Shaping a nanobody against the protein A3DCH1

The starting design is a 119-residue nanobody with no reliably modelled position on its target, the protein with UniProt accession A3DCH1. None of these binders has been made or tested, so all structures and binding effects are predictions.

Target sequence, possibly a single domain: NDLLYERTFDEGLCFPWHTCEDSGGKCDFAVVDVPGEPGNKAFRLTVIDKGQNKWSVQMRHRGITLEQGHTYTVRFTIWSDKSCRVYAKIGQMGEPYTEYWNNNWNPFNLTPGQKLTVEQNFTMNYPTDDTCEFTFHLGGELAAGTPYYVYLDDVSLYDP

Starting nanobody: QLQLVESGGGLVQPGGSLRLSCEASGFTFSSYAMGWYRQAPGKQRELVAFISSGGSTNYADSVKGRFTISRDNAKNTVYLQMNSLRPEDTAIYYCAKDRGYPHGSEDYWGKGTPVTVSS

Co-folded model of the target and the binder:
């Protein structure tokens, strides 16, 4: 089963995906058609001001429970019209902000004109935690020259 | 200090309407996204409606078409207009300022405003 409520955006819906702005970050969102792909839509983040910190601009899905001992597959397609980085993670939405998956602490590099598809597994080795979120940080040193777009599509957090 | 003060809750019959208000102080309101959450007895607090600093909105399926979130940056206030209320909307409603990771405390919320939908 997939833990995400909204995965493809193809019906024009994005709830519960939403944004976060902090420390001078500014952004907005829309669900838009993907050029050249009839019927396919994506979540488009507009990065307006990068703010001070990596977390100053986020797009995220909350309401996630990770069960101890389960191995999950995380998958998404992400791209941008500018060269930028994105730090993706799945973890606690409050203190102590434990990160259960984060691509071994490495941001992803986005190259204009290239969609990046990521697929990785991780095992939940901590006690079951119902306070989790899947989030993408795009602020601060991660950002390109604003304004620009980042697109998310076909996002999944699968529990076989 | 940062404060969020909810008001406008009360007892209402099914099919009725209420307008919740949340007055914010202690931060630059226009720079932050705001949300309305609710918590029914014995349940976890859930996001109901979200509004970005730029005015884009998102709603839970259970309230879409019935609830409208809006903001007035000049008054540092976020609103939740609740129409066609149902008994399952009974909850304490909280407005919240989302904080980013990692060094802030939890999302800030007020003390909540109770809404009871009952005949």
């Amino acid at each position: 089963n997939d833990l995400l409520y909204e995965r493809t955006f193809d019906e024009g819906l994005c709830f519960p995906w939403h944004t976060c702005e902090d420390s001078g970050g500014k952004c907005d969102f829309a669900v838009v058609d993907v050029p050249g792909e009839p019927g396919n839509k994506a979540f488009r983040l507009t990065v307006i001001d990068k703010g001070q910190n990596k977390w100053s601009v986020q797009m995220r899905h909350r309401g996630i429970t990770l069960e101890q001992g389960h191995t999950y597959t995380v998958r998404f397609t992400i791209w941008s019209d500018k060269s930028c980085r994105v730090y993706a993670k799945i973890g606690q939405m409050g203190e102590p902000y434990t990160e259960y998956w984060n691509n071994n602490w490495n941001p992803f590099n986005l190259t204009p004109g290239q969609k990046l598809t990521v697929e990785q597994n991780f095992t939940m080795n901590y006690p079951t935690d119902d306070t989790c979120e899947f989030t993408f940080h795009l602020g601060g040193e991660l950002a390109a020259g604003t304004p620009y777009y980042v697109y998310l599509d076909d996002v999944s957090l699968y529990d076989p | 200090q940062l404060q969020l003060v909810e008001s406008g809750g009360g007892l209402v019959q099914p099919g009725g309407s209420l307008r919740l208000s949340c007055e914010a102080s202690g931060f630059t309101f226009s720079s932050y996204a705001m949300g309305w959450y609710r918590q029914a007895p014995g349940k976890q607090r859930e996001l109901v409606a979200f509004i970005s600093s730029g005015g884009s909105t998102n709603y839970a399926d259970s309230v879409k078409g019935r609830f409208t979130i809006s903001r007035d940056n000049a008054k540092n206030t976020v609103y939740l207009q609740m129409n066609s209320l149902r008994p399952e909307d009974t909850a304490i409603y909280y407005c919240a300022k989302d904080r980013g990771y990692p060094h802030g405390s939890e999302d800030y919320w007020g003390k909540g405003t109770p809404v009871t939908v009952s005949s």

Numbering is sequential along each chain and follows no antibody scheme. All mutations are in the binder, whose binding loops are CDR1, CDR2 and CDR3. Each variant is built from, and compared with, the current lead.

1. Is the combination G35S, Y101S and H103Y neutral for binding? Result: No, it is predicted to be beneficial, and this variant becomes the current lead. A defined pose appears, with CDR3 Ser101 against target Trp55 and Tyr103 against target Tyr97. Ser35 in CDR1 makes no consistent target contact, and no single mutation can take the credit.

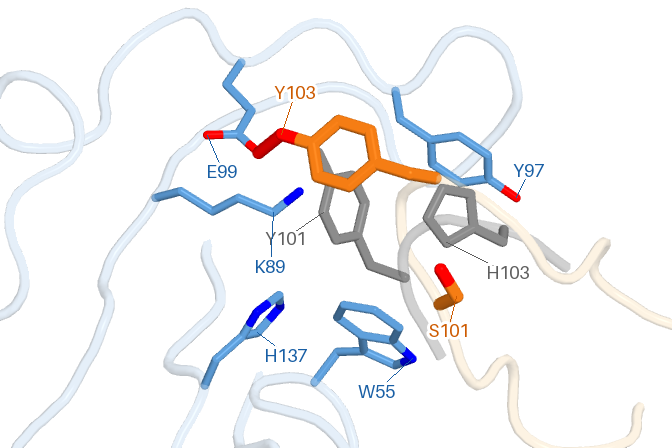
Y101S and H103Y near target Trp55 and Tyr97, with old side chains gray, new ones orange and target residues blue. Dashes in these pictures mark polar contacts in a single prediction; the text follows the consensus of the predictions, so the two can differ.

2. What consequence do S35A, S101T and Y103W have for binding? Result: Predicted binding becomes weaker, and the lead stays. Both residues resting on target Trp55 and Tyr97 grow, binder position 35 loses its hydroxyl, and the pose becomes too uncertain to show which change matters.

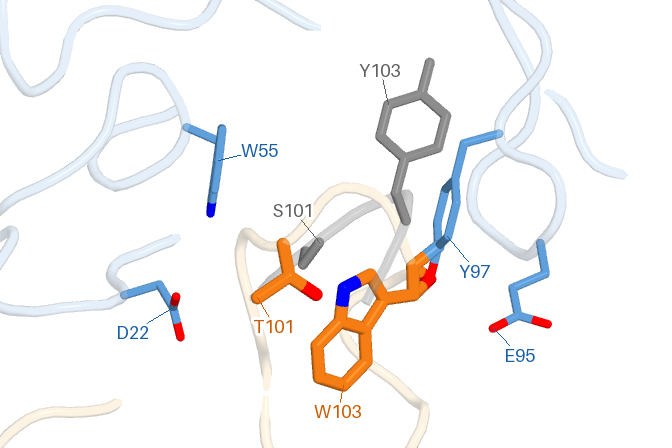
Y103W and S101T with target Asp22, Trp55, Glu95 and Tyr97.

3. What happens to affinity when G54Y and Y103W are introduced? Result: Predicted affinity holds about steady, so neither is kept. In CDR2, Gly54 only grazes target Asp28, whereas Tyr54 lies across Lys26, Cys27, Asp28 and Ile48. The binder shifts, and its residue 103 leaves target Tyr97 for Trp55. Contacts elsewhere are both made and broken, and may cancel out.

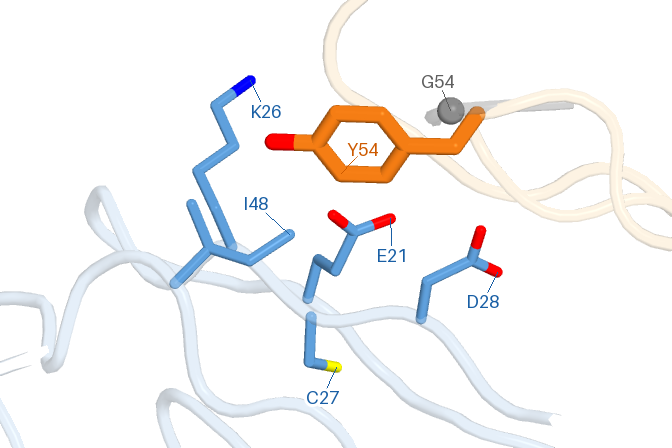
G54Y with target Lys26, Cys27, Asp28 and Ile48.

4. Should we expect S35G and S101E to leave binding intact, or change it? Result: Change it for the worse, by prediction, and both are dropped. No dependable pose remains. A charged glutamate may fit poorly where Ser101 meets target Trp55, but glycine at binder position 35 could also be responsible.

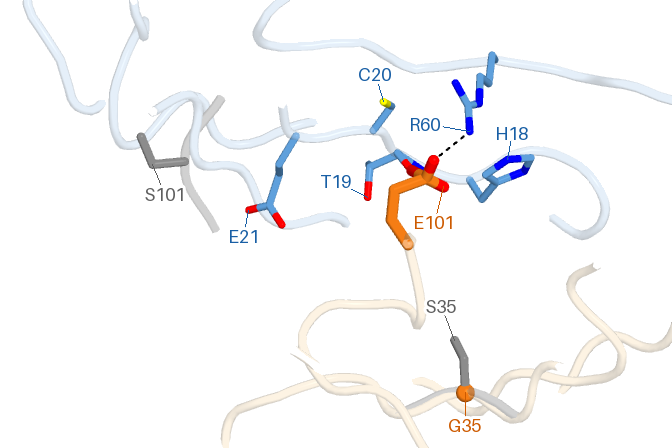
S101E and S35G with target His18, Thr19, Glu21 and Arg60.

5. How do S35G, S101T and Y103F look for binding? Result: Poor; modelled binding deteriorates, and the lead stands. Phenylalanine preserves the ring that meets target Tyr97, yet the placement becomes unreliable. Every variant so far that replaces binder Ser35 fares worse, hinting at a structural role, though other mutations always accompany the replacement.

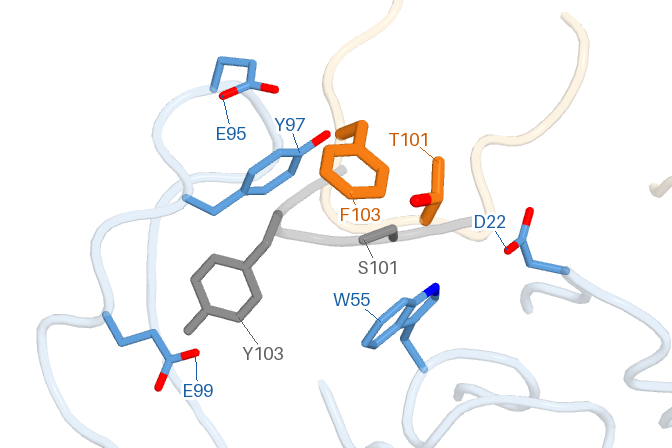
S101T and Y103F with target Asp22, Trp55 and Tyr97.

6. Are G100S, Y103W and S105T together a neutral change? Result: No, the predicted benefit is large, and all three enter the lead. Where Gly100 only brushes the surface, Ser100 hydrogen-bonds to target Asp22 and Ser23. Thr105 retains a backbone hydrogen bond to target Tyr97, adds a hydrogen bond to Gln58, and nestles against Cys20, Asp22 and Trp55. Trp103 stays on target Tyr97. The added hydroxyl and methyl plausibly fit CDR3 more closely to this partly polar, partly aromatic patch.

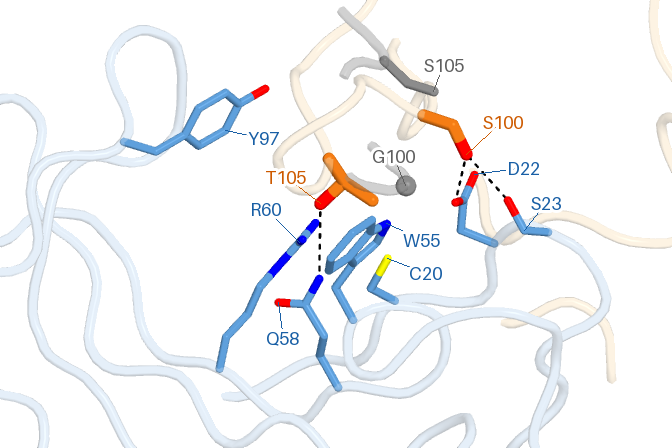
S105T and G100S with target Asp22, Ser23, Trp55, Gln58 and Tyr97.

7. What do A33S, S100G and S101T do to binding? Result: Computed binding becomes much weaker, and the variant is discarded. The binder has no settled position. Losing the Ser100 hydroxyl beside target Asp22 and Ser23 is a plausible cause, although that mutation is not isolated.

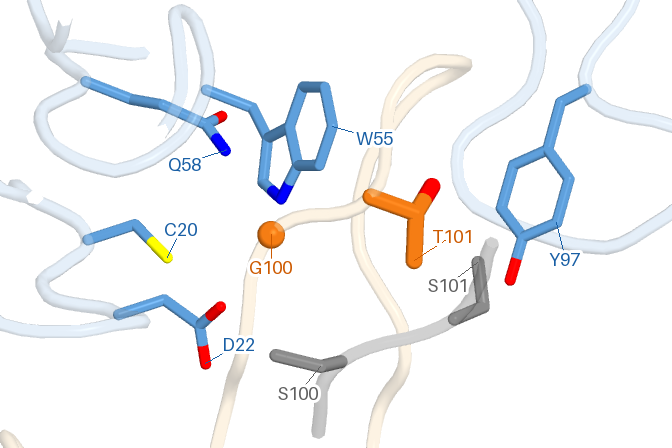
S100G and S101T with target Asp22, Trp55 and Tyr97.

8. Where does affinity go with N58T and D107E? Result: Predicted affinity falls sharply, so the lead is unchanged. In the lead, Asn58 hydrogen-bonds to the target backbone at Phe15 and Trp17, and Asp107 forms a salt bridge with target Arg62. Both replacements are chemically mild, but they alter two attachment points at once, and no trustworthy pose remains to explain the loss.

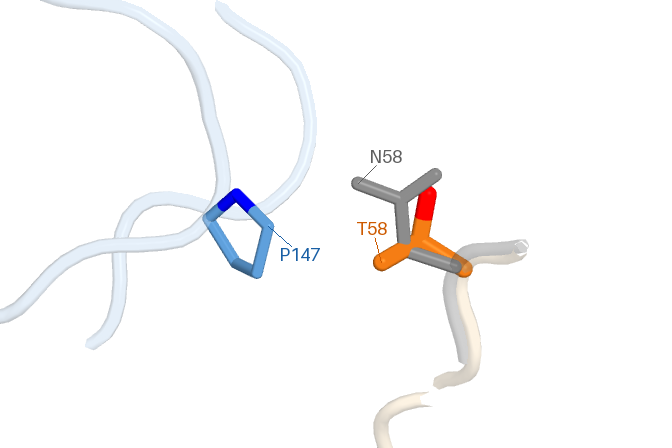
N58T with target Pro147.

9. Should S35G, S100G and T105S preserve binding, or alter it? Result: They alter predicted binding greatly for the worse, and none is kept. The hydroxyl facing target Asp22 and Ser23 goes, as does the methyl of Thr105, which sits by target Cys20 and Trp55. The pose becomes uncertain, consistent with these small groups mattering, though S35G may contribute.

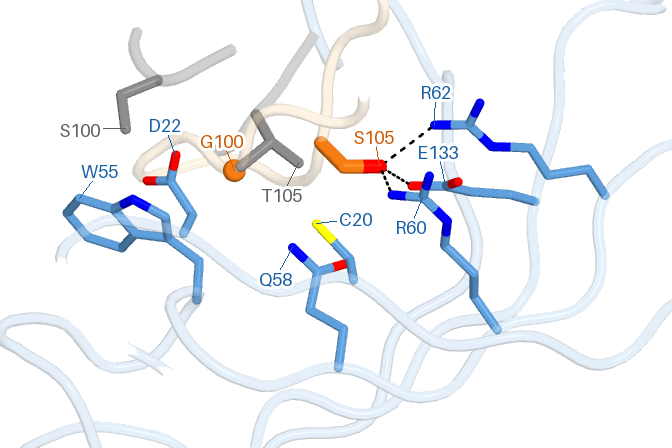
T105S and S100G with target Cys20, Asp22, Trp55 and Gln58.

10. How does A33S alone look for binding? Result: Unremarkable, with predicted binding about the same, and the lead stays. Ala33 in CDR1 scarcely reaches target Glu21, while serine hydrogen-bonds to it. A new hydrogen bond need not pay, perhaps because both partners give up water to form it.

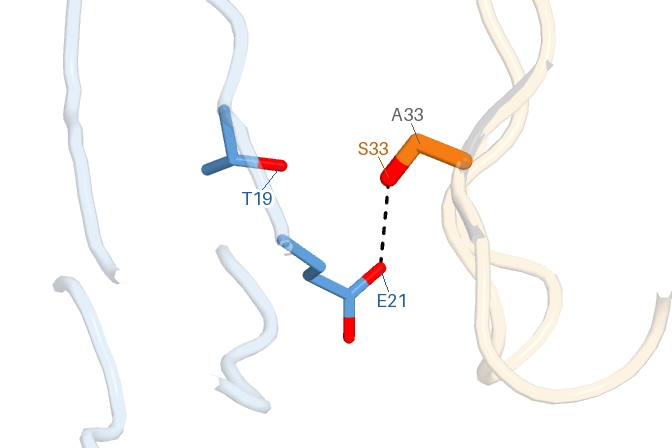
A33S with target Thr19 and Glu21.

11. Is A33S paired with N58T neutral for binding? Result: No, it is beneficial in the prediction, and the pair joins the lead. Ser33 again bonds to target Glu21. Thr58 keeps the hydrogen bond to the target's Phe15 backbone and the contact with Phe29, but lacks asparagine's bond to Trp17. Since A33S alone is neutral, threonine appears to help in this setting. The contacts do not explain why, or why it fares so differently alongside D107E.

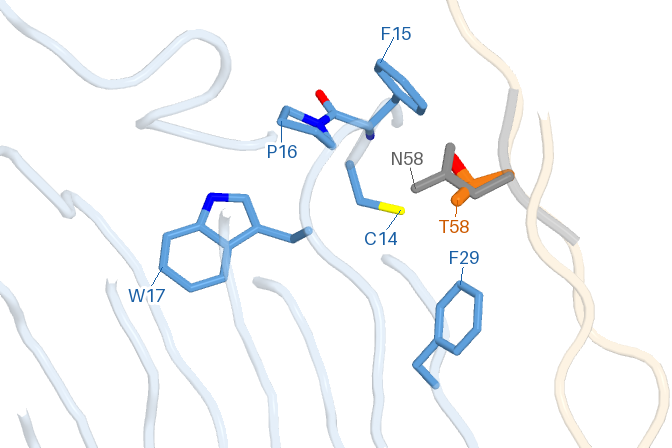
N58T with target Phe15, Trp17 and Phe29.

12. What consequence does F50H have for binding? Result: Predicted binding becomes far weaker, and Phe50 stays. This CDR2 ring rests against target His18, Thr19 and Phe29; with histidine, the binder cannot be placed reliably. The single mutation isolates the effect, and the smaller, more polar ring probably fills this hydrophobic contact poorly.

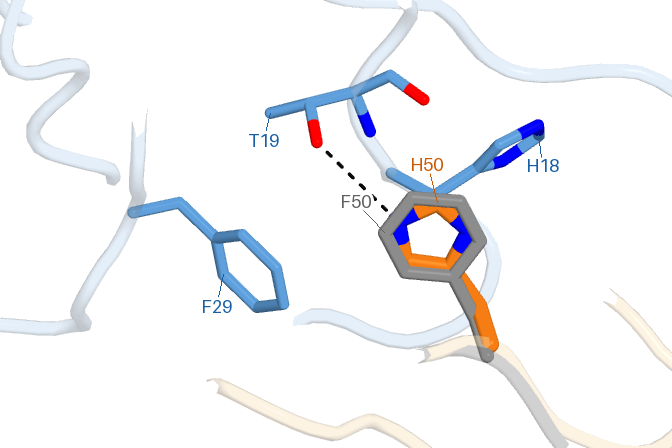
F50H with target His18, Thr19 and Phe29.

13. What happens to affinity with S31D, G54S and D107E? Result: Computed affinity holds roughly steady, and the lead is retained. Ser54 meets target Asp28 more fully than glycine does, while Asp31, like the serine before it, only skims target Glu21 and Gly25. Glu107 preserves the salt bridge to target Arg62 and leans against it, with no evident net gain.

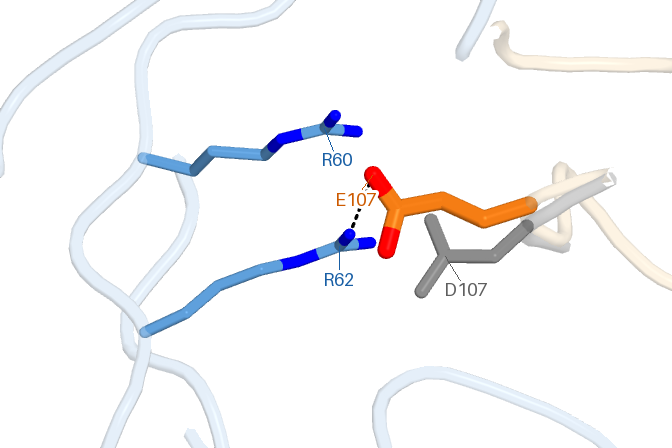
D107E with target Arg60 and Arg62.

14. Should we expect G54Y, S101T and D107E to change binding? Result: They leave predicted binding essentially intact, and are not carried forward. Thr101 and Glu107 maintain the links to target Tyr97 and Arg62, respectively. Tyr54 again covers target Lys26, Cys27, Asp28 and Ile48, and again the broader contact comes without an improvement.

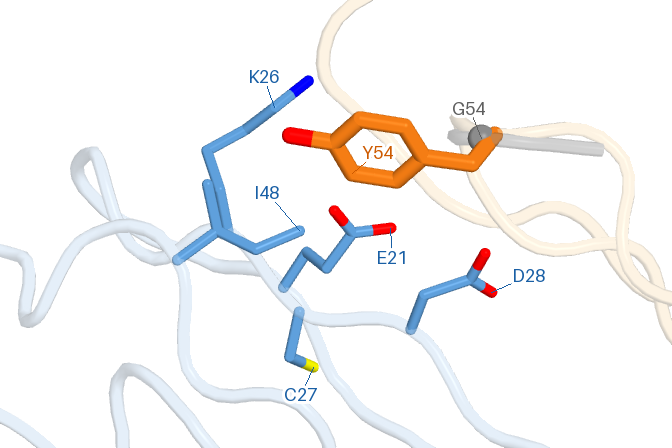
G54Y with target Glu21, Lys26, Cys27, Asp28 and Ile48.

15. How do S31D, G54S and S101T look for binding? Result: Promising; predicted binding improves, and this variant becomes the current lead. Ser54 settles against target Asp28, Thr101 keeps serine's hydrogen bond to target Tyr97, and Asp31 remains peripheral. Comparison with variant 13 suggests that Thr101, keeping Asp107, or both make the difference, though the contacts offer little explanation.

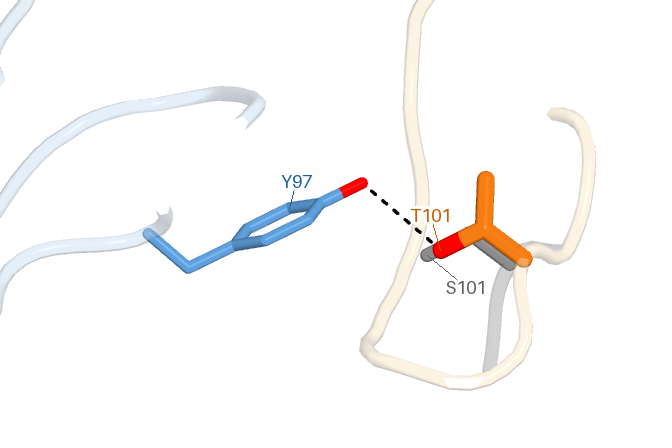
S101T with target Tyr97.

16. Are S54G, G104N and D107E neutral as far as binding goes? Result: No, they are predicted to be strongly detrimental, and the lead stands. The side chain against target Asp28 is removed, and the pose loses definition. Binder Gly104 lies just beside target Trp55 and Tyr97. Because Gly54 and Glu107 are each tolerated in other variants, suspicion falls on Asn104, which may crowd those rings or disfavor the loop's shape.

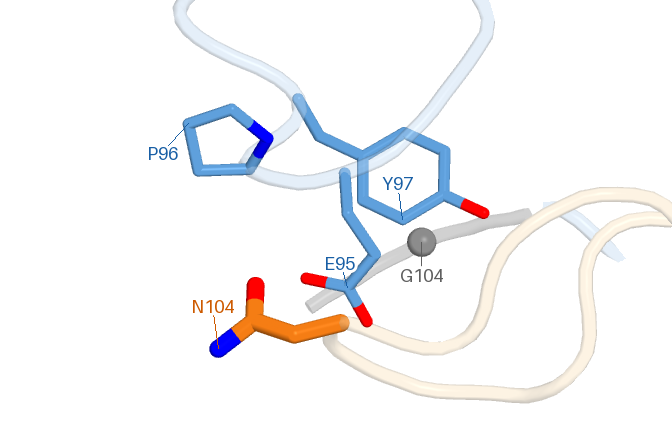
G104N with target Glu95, Pro96 and Tyr97.

The best design overall is variant 15, predicted to bind far better than the start and with a confidently modelled interface. It carries S31D, A33S, G35S, G54S, N58T, G100S, Y101T, H103W and S105T.

Final nanobody: QLQLVESGGGLVQPGGSLRLSCEASGFTFSDYSMSWYRQAPGKQRELVAFISSSGSTTYADSVKGRFTISRDNAKNTVYLQMNSLRPEDTAIYYCAKDRSTPWGTEDYWGKGTPVTVSS

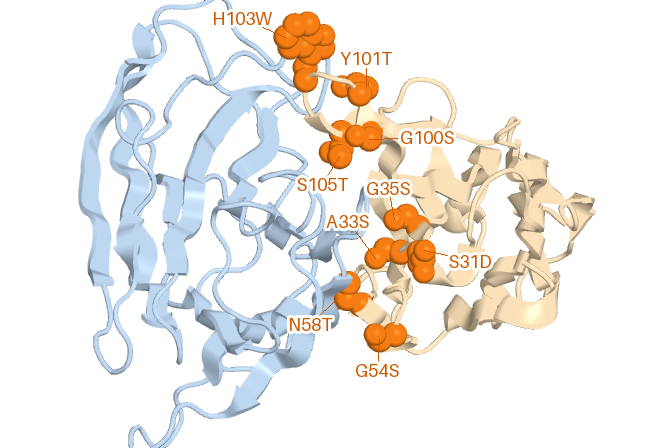
The final complex, with the target pale blue, the binder pale orange and side chains that differ from the start as orange spheres.

What, then, does this target want from a binder? In CDR3, the predictions favor small hydroxyl-bearing side chains: Ser100 for target Asp22 and Ser23, Thr101 for target Tyr97, and Thr105 for target Gln58. An aromatic ring at binder position 103 rests on target Tyr97, while binder Asp98 and Asp107 pair with target Arg60 and Arg62.

Around CDR2, they favor hydrophobic contact edged with hydrogen bonds. Binder Phe50, Thr58 and framework Leu47 together cover target Phe15, His18 and Phe29. Binder serines 33 and 53 bond to target Glu21, and serines 52, 54 and 56 meet target Asp28.

The predictions argue most clearly against histidine at binder position 50. Less directly, since these changes come in combinations, they disfavor replacing Ser35, reverting Ser100 or Thr105, and placing glutamate at 101 or asparagine at 104. Extra bulk at 54 or length at 107 shows no advantage. Finally, S101T, Y103W and N58T each appear in both improved and worsened variants, so a mutation is best judged together with those that accompany it.